# Designing a minibinder against the strands of CsgC

A surface built mostly from β-strands poses a mixed chemical problem. Its backbone groups can take hydrogen bonds, its hydrophobic side chains lie close to charged ones, and any polar group that a binder buries must be compensated for the water it loses. The target here is the curli assembly protein CsgC from Oceanospirillales, and the binder is a 76-residue miniprotein. All structures and outcomes below come from computed predictions, and no affinity has been measured.

Target sequence: MLLMTVLASSAIADELVVKPASTFEQLIVSVAYQGRKIHKARIIVRSENGLTIAEGETTRDGIARLNINSGHTLNISVKTPDGQEDEQVYMHLYQ

Starting binder: QLKKYIEISASDEELKEVLDGPVSLKLLSPNVGEIISQETGKPIKITFKGIKFKSEDEQLDALAKVAADLYFGNLQ

Structure prediction before any mutation:
């Protein structure tokens, strides 16, 4: 019950989807909720030791670009205007 | 529509493989970019046909939108 409930909540009905991607010295964060791209989602990026190293908001296209100038294990926190939240660990790599 | 202006060089299986994990975005030329699996290094090549971008920032924005649309299932 517990495990199946968690998986179901993650997968489909109430899905806040946060997709980070890396480019040269930038982190690109895409945000959608229930298939809808989210404008003005707040993004806070912290280092492993908890220091805020970047922050921003998504555009109308649900995309935020943040300058991250080195490879790090990042904590990416997202809060939408309607109060949905997500936090994930992301390895920022650029090729 | 958007499909007419965007060529995606990957099968559905390749798209799923690359998009299931962390990715990097890379610009190869003024109208060609890649979405790259960080885990395998396998690229998906995205070609913008009939579109001329004013800058690398504009091209990167477009590539990011394509990646988001593929991830969220909004492109055919």
């Amino acid at each position: 019950m517990l495990l199946m409930t968690v998986l179901a909540s993650s997968a489909i009905a109430d899905e806040l989807v946060v997709k980070p991607a890396s480019t040269f010295e930038q982190l690109i964060v895409s945000v959608a909720y229930q298939g809808r791209k989210i404008h003005k989602a707040r993004i806070i990026v912290r280092s492993e030791n908890g220091l805020t190293i970047a922050e921003g908001e998504t555009t109308r296209d649900g995309i935020a670009r943040l300058n991250i100038n080195s490879g790090h294990t990042l904590n990416i926190s997202v809060k939408t205007p309607d109060g949905q939240e997500d936090e994930q660990v992301y390895m920022h790599l650029y090729q | 529509q958007l499909k007419k202006y965007i060529e995606i060089s990957a099968s559905d299986e390749e798209l799923k493989e690359v998009l299931d994990g962390p990715v990097s975005l890379k610009l190869l030329s003024p109208n060609v970019g890649e979405i790259i699996s960080q885990e395998t290094g396998k690229p998906i090549k995205i070609t913008f046909k009939g579109i001329k971008f004013k800058s690398e920032d504009e091209q990167l924005d477009a590539l990011a939108k394509v990646a988001a649309d593929l991830y969220f299932g909004n492109l055919q």

In the starting model, the binder's second strand makes backbone hydrogen bonds with target Ser22 and Thr23. Its second helix lies across a surface that includes target Val17, Ile28 and Ile63, with the charged Lys37, Asp61 and Arg65 nearby. Substitutions always refer to the binder, and each trial is made on the running best and compared with it.

## Trial 1: K65A

For K65A, the predicted binding verdict is neutral. Binder Lys65, in the second helix, forms a salt bridge with target Asp61 and rests against Ile63. Alanine gives up the bridge and only grazes target Ser30, Lys37 and Ile63. Elsewhere, binder Pro22 gains contact with target Tyr90 and binder Asp57 with target Arg65, while binder Leu60, Ala64 and Phe72 each lose some packing.

The bridge appears dispensable in this setting, perhaps because the gains and losses offset each other. The starting design remains the running best.

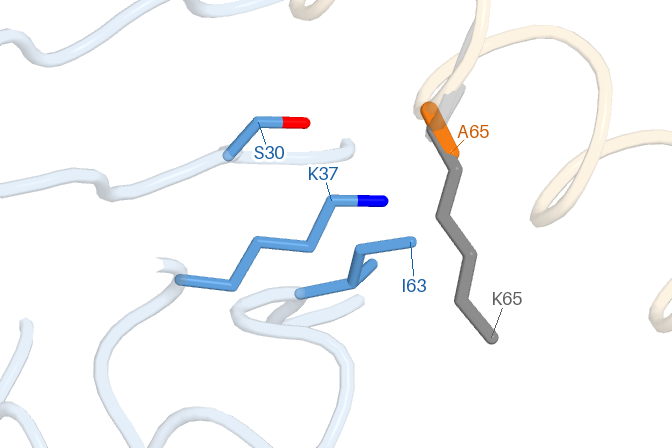
K65A with the old binder laid onto the new pose, showing the old side chain in gray, the new one in orange, and target Ser30, Lys37 and Ile63 in blue. In every panel, a dashed line is a polar contact in that particular model; the text goes by what most predictions agree on, which may be fewer bonds.

## Trial 2: D69V

The modeled complex suggests that D69V greatly loosens binding. Binder Asp69, one helical turn beyond Lys65, forms a salt bridge with target Lys37. With valine there, the model cannot place the binder reliably.

Valine offers the lysine no charge partner, and its β-branched side chain is also poorly suited to a helix. Either could contribute to the loss. Asp69 stays.

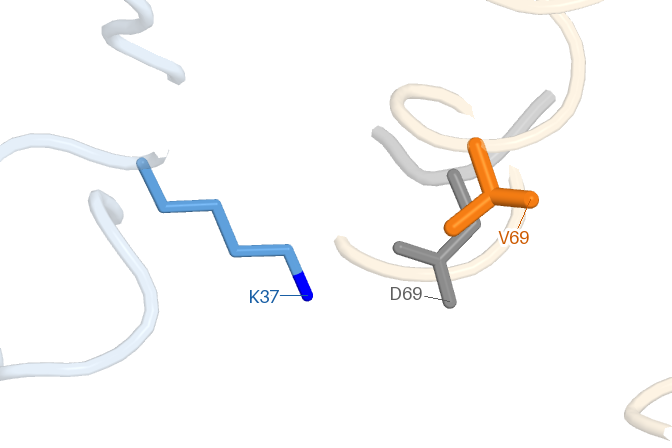
D69V shown with target Lys37.

## Trial 3: D12E

From what the model says, D12E likely enhances binding. Position 12 lies in the binder's first helix, and neither aspartate nor glutamate makes a lasting contact with the target, so the contacts do not explain the gain. Glutamate keeps the charge and generally favors helices more than aspartate does, which might steady the binder's fold. D12E is carried forward.

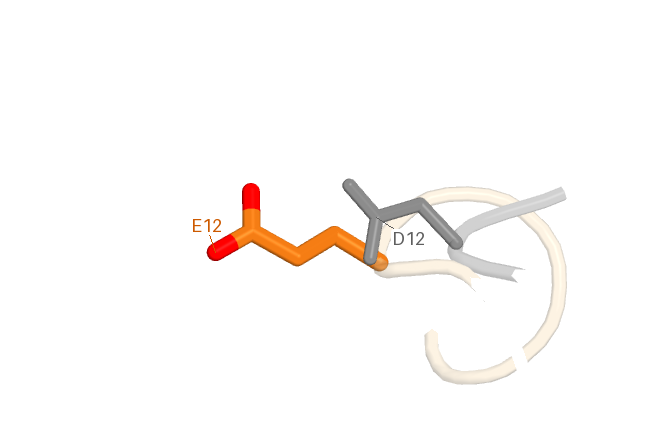
D12E, with no target residue near enough to be drawn.

## Trial 4: V23W

Applied to this binder, V23W yields a looser predicted complex. Binder Val23, in the second strand, sits against target Ala21 and shares a backbone hydrogen bond with Ser22. Tryptophan touches both Ala21 and Lys19 of the target, but the bond to Ser22 disappears. Binder Ala68 also loses contact with target Ile63, while binder Asp57 gains packing against target Arg65.

The large ring may be hard to accommodate without shifting the strand. Valine is retained.

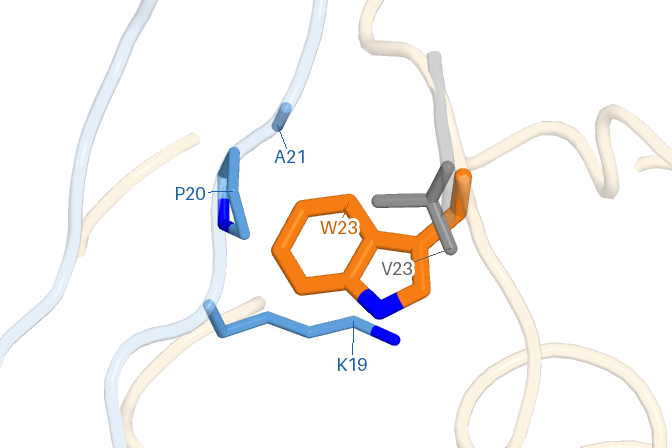
V23W beside target Lys19, Pro20 and Ala21.

## Trial 5: V23K

With V23K, the binder is predicted to underperform the running best. Lysine preserves the backbone bond to target Ser22 and adds one from its backbone to Tyr90, but it loses valine's contact with Ala21.

Keeping the backbone bond is evidently not enough. An inference that fits both tryptophan and lysine is that this position prefers a compact, β-branched residue suited to a strand. The substitution is dropped.

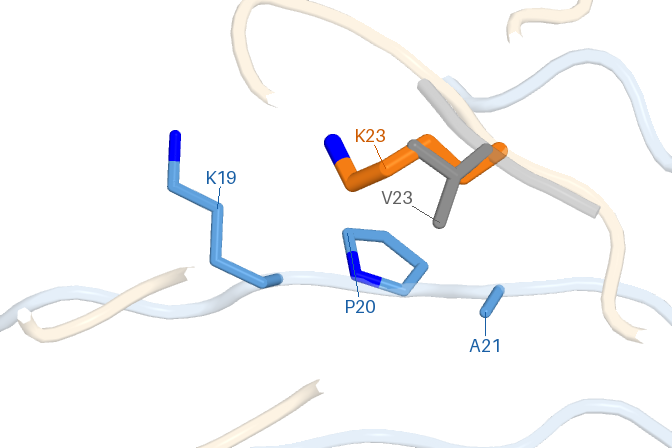
V23K beside target Lys19, Pro20 and Ala21.

## Trial 6: K26R/Y71F/N74Q

Relative to the running best, K26R/Y71F/N74Q seems to favor complex formation in the model. Position 26, in the second strand, has no persistent target contact as lysine or arginine. At position 71 in the second helix, phenylalanine lies against target Lys19 just as tyrosine does, so that contact does not need the hydroxyl. In the following loop, Asn74 only brushes target Gly35 and Lys37, whereas the longer Gln74 hydrogen-bonds to the Gly35 backbone. Binder Asp57 also gains a backbone hydrogen bond with target Arg65.

The glutamine's reach is a plausible contributor, but no substitution is tested alone and none can take the credit. All three are carried forward.

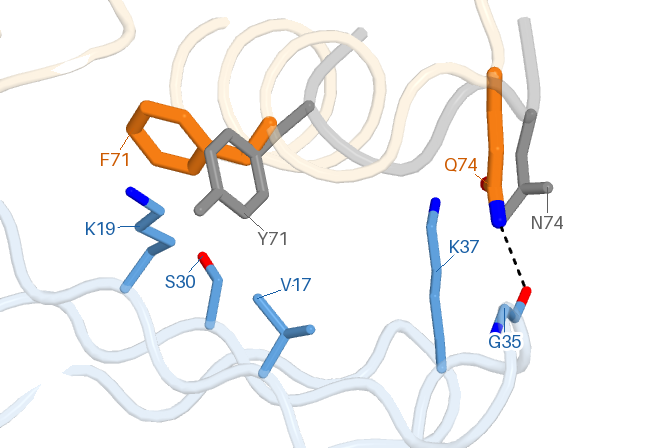
Y71F and N74Q with target Val17, Lys19, Ser30, Gly35 and Lys37.

## Trial 7: A68D

For A68D, the computed verdict is strongly unfavorable. Binder Ala68, in the second helix, sets its methyl group against target Ile63, and the aspartate variant has no dependable docking arrangement.

A carboxylate pressed against isoleucine would shed water with little in return. The likely reading is that this spot wants a small nonpolar side chain, even with target Lys37 nearby. Ala68 stays.

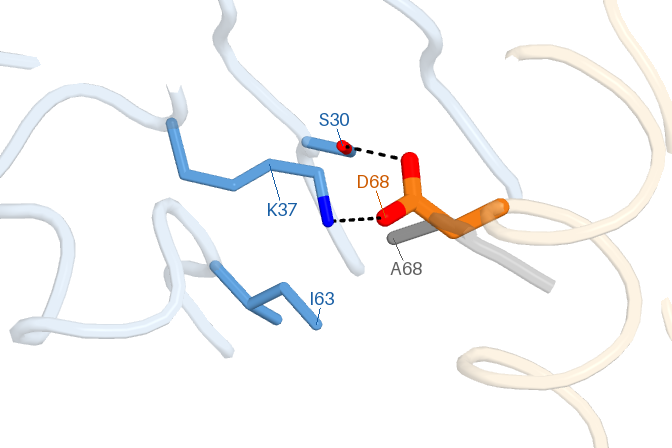
A68D near target Ser30, Lys37 and Ile63.

## Trial 8: L60H

The modeled complex suggests that L60H loosens binding sharply. Binder Leu60, earlier in the same helix, nestles against target Thr23, Ile28 and Arg65. With histidine, the position of the binder becomes uncertain.

Leucine can fit against the nonpolar portions of these side chains, including the arginine's aliphatic stem. A flat, polar imidazole probably matches neither their shape nor their chemistry. Leucine is kept.

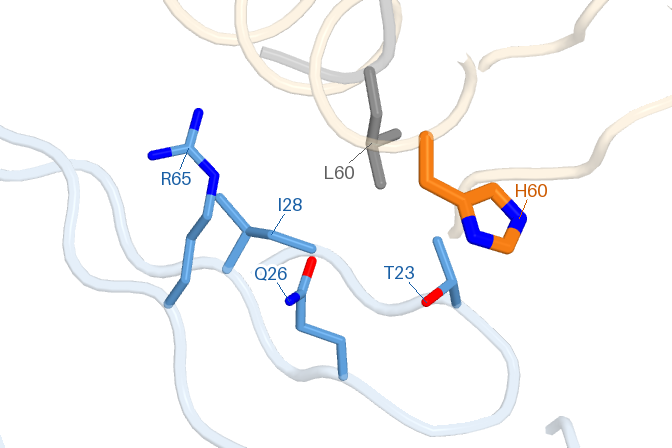
L60H among target Thr23, Gln26, Ile28 and Arg65.

## Trial 9: K65Q

According to the model, K65Q likely diminishes binding. Glutamine keeps the contacts that binder Lys65 makes with target Asp61 and Ile63, but replaces the salt bridge with a hydrogen bond to Asp61.

Lost charge is an incomplete explanation, because alanine removes the same charge in trial 1 without a predicted penalty. That trial uses an earlier version of the binder, and the contacts do not settle why the two differ. Lys65 remains.

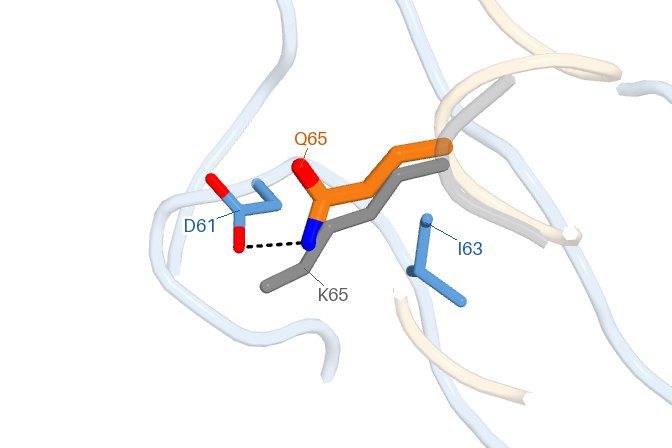
K65Q with target Asp61 and Ile63.

## Trial 10: S24N/D61E/A68K

Applied together, S24N/D61E/A68K yield a much looser predicted binder. Before the change, binder Ser24 in the second strand lightly touches target Ser22 and Leu93, binder Asp61 forms a salt bridge with target Arg65, and binder Ala68 meets target Ile63. Afterward, no trustworthy complex emerges.

A68K is a reasonable suspect, since it again puts a larger, charged residue against Ile63. However, the longer glutamate could disturb the bridge and the asparagine could affect the strand, so the cause is unresolved. None is kept.

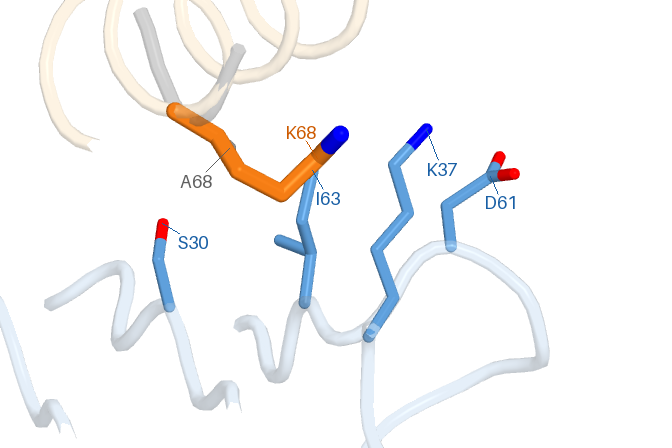
A68K with target Ser30, Lys37, Asp61 and Ile63.

## Trial 11: L25S/D69Q/G73F

With L25S/D69Q/G73F, the binder is expected to fall far short of the running best. Binder Leu25 bonds through its backbone to target Ser22, binder Asp69 pairs with target Lys37, and the loop residue Gly73 has no regular target contact. The variant cannot be docked with confidence.

Glutamine removes the negative charge at position 69, as valine does in trial 2, which is consistent with that charge mattering. Yet serine also strips hydrophobic bulk from the strand, and phenylalanine may restrict a loop that relies on glycine's flexibility. The running best is unchanged.

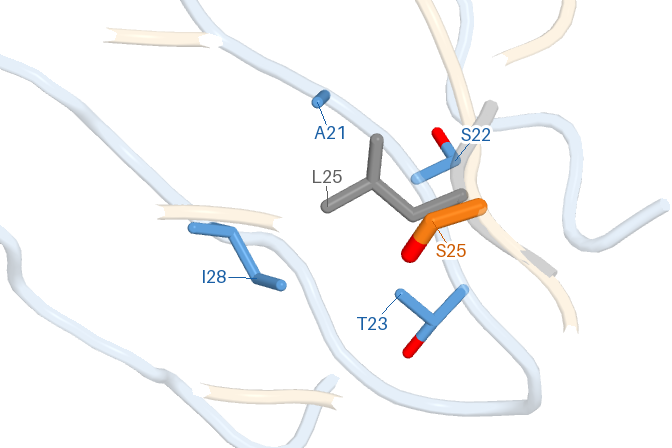
L25S with the variant laid onto the earlier design's pose, beside target Ala21, Ser22, Thr23 and Ile28.

## Trial 12: A67L

Relative to the running best, A67L appears to favor complex formation in the prediction. Binder Ala67, in the second helix, makes no consistent contact with the target, while leucine just reaches target Ala21.

So light a touch explains little by itself. Leucine is nonpolar and well suited to a helix, and it may fill spare room at the interface or support the binder's own packing. A67L is carried forward.

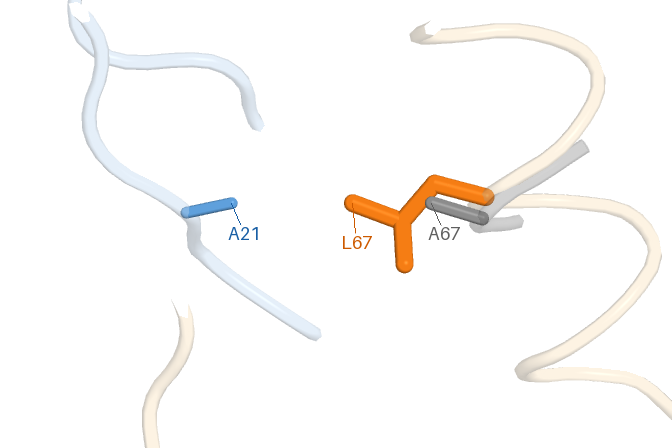
A67L beside target Ala21.

## Trial 13: V23K

For V23K, now on the binder carrying the substitutions from trials 6 and 12, the predicted verdict is strongly unfavorable. Lysine retains valine's backbone bond with target Ser22, touches Ala21 and bonds through its backbone to Tyr90. Binder Ser24 gains a hydrogen bond and packing with target Tyr94. Target Ile28 gains contact with binder Leu25 but loses it with binder Ala64.

Lysine fares poorly here whether or not it touches Ala21, so that contact cannot be the deciding factor. Valine's shape and strand preference remain the more consistent inference, and it stays.

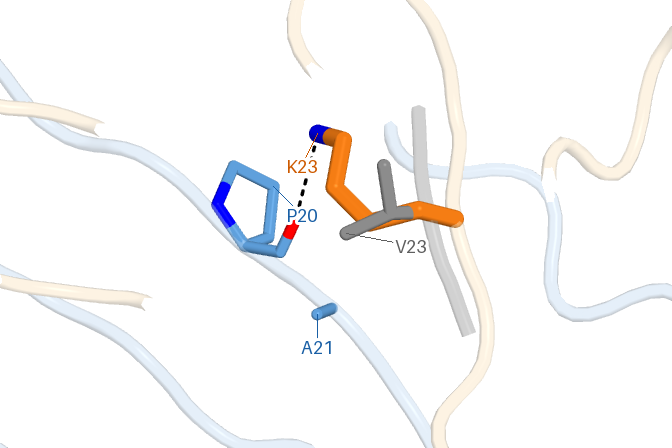
V23K beside target Pro20 and Ala21.

## Trial 14: L19W/V23H/L25H

The modeled complex suggests that L19W/V23H/L25H greatly loosens binding. In the first helix, Trp19 leans on target Lys19, which the binder's leucine only skims. Both histidines keep the strand's backbone bonds to target Ser22 and touch Ala21. His25 trades leucine's packing against target Thr23 for a backbone hydrogen bond to it, and binder Asp20 and Asp57 gain a salt bridge with target Lys19 and packing against target Arg65, respectively.

Further away, binder Ala68 parts from target Ile63 and binder Gln74 loses its bond to target Gly35. The bulkier rings may settle this end of the interface at the other's expense, though their effects cannot be separated. The set is dropped.

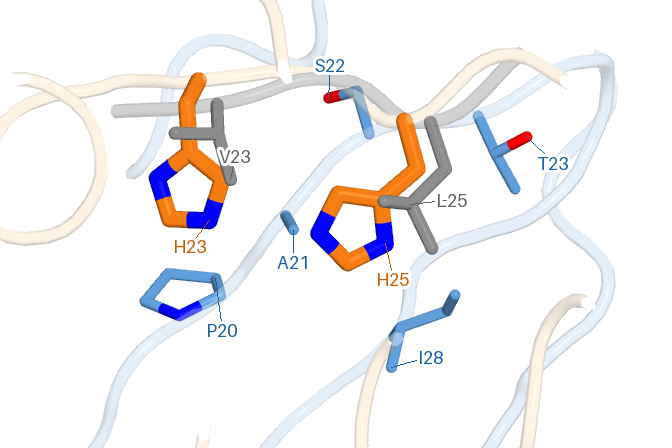
V23H and L25H along target Pro20, Ala21, Ser22, Thr23 and Ile28.

## Trial 15: D57Q/L60Q/A68G

From what the model says, D57Q/L60Q/A68G likely diminishes binding by a wide margin. All three lie in the second helix. Gln57 loses aspartate's salt bridge with target Arg65 and makes only glancing contact with it and Gln26. Gln60 hydrogen-bonds to Arg65 but gives up leucine's packing against it, Thr23 and Ile28. Gly68 loses target Ile63 and merely grazes Ser30.

Binder Lys65 also loses target Asp61 and Ile63 and ends up near the like charge of target Lys37, while binder Val23 gains contact with target Ala21. The helix appears to have lost both hydrophobic and ionic support, with no single substitution isolated. None is carried forward.

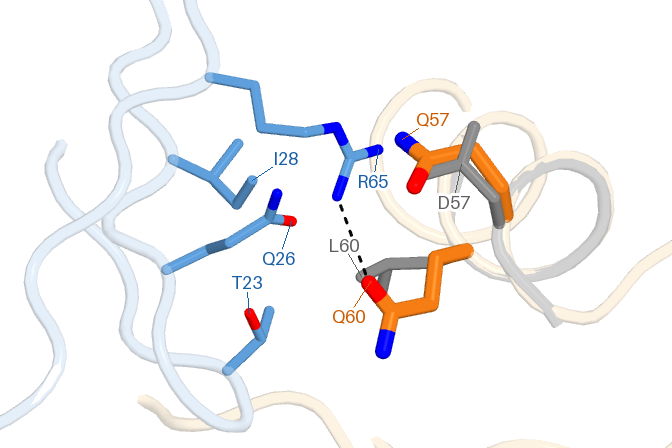
L60Q and D57Q with target Thr23, Gln26, Ile28 and Arg65.

## Trial 16: D57Q

Applied alone, D57Q yields a looser predicted binder. Glutamine hydrogen-bonds to target Gln26 and lies against Arg65, but these contacts apparently do not make up for aspartate's salt bridge with that arginine.

The penalty is smaller than in trial 15, suggesting that L60Q, A68G or both add to the loss there. Asp57 is retained.

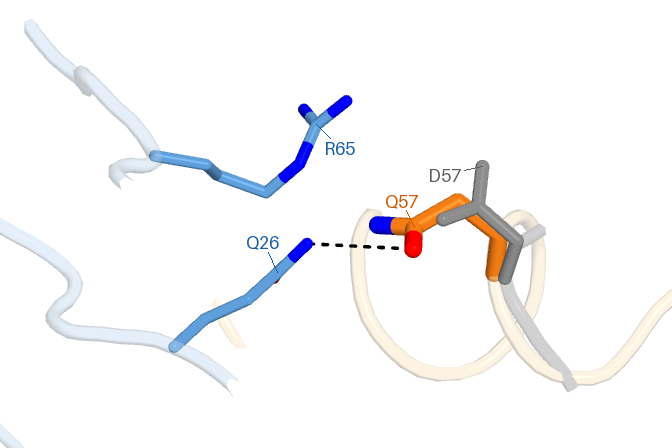
D57Q with target Gln26 and Arg65.

## The resulting design

The best design overall comes from trial 12 and carries D12E/K26R/A67L/Y71F/N74Q. Its predicted binding is far better than that of the starting binder, and its interface is modeled with confidence.

Final binder: QLKKYIEISASEEELKEVLDGPVSLRLLSPNVGEIISQETGKPIKITFKGIKFKSEDEQLDALAKVLADLFFGQLQ

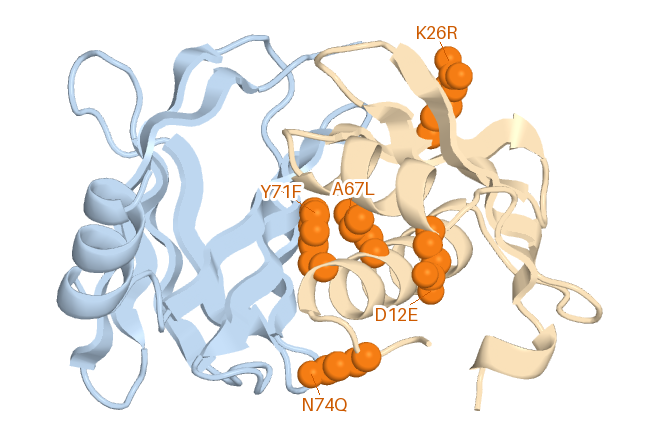
The whole final complex, with the target in pale blue, the binder in pale orange, and side chains that differ from the start as orange spheres.

## What this target wants from a binder

The predictions favor a strand that pairs with target Ser22 through binder positions 23 and 25, alongside a helix with a closely fitted nonpolar face. Position 23 does best as a compact valine. On the helix, binder Leu60 covers target Thr23, Ile28 and Arg65, Ala64 meets Ile28 and Ile63, and Ala68 sits against Ile63. Binder Phe71 rests on target Lys19, and Phe72 on target Val17, Ser30, Val31 and Ala32, although Ala64 and Phe72 are never varied.

Around that face, the models favor acidic residues at binder position 57, opposite target Arg65, and position 69, opposite target Lys37. Binder Asp61 also pairs with Arg65 but is not tested alone. The bridge from binder Lys65 to target Asp61 is less clearly needed. At the margins, binder Gln38 bonds to target Tyr90 and Gln74 to the Gly35 backbone.

The predicted gains come from modest changes at or away from the interface edge, including glutamate at 12 and leucine at 67. The models argue against bulky or charged residues at 23, polar ones at 60, charge at 68, and removing the carboxylate at 57 or 69, even when the replacement makes new contacts.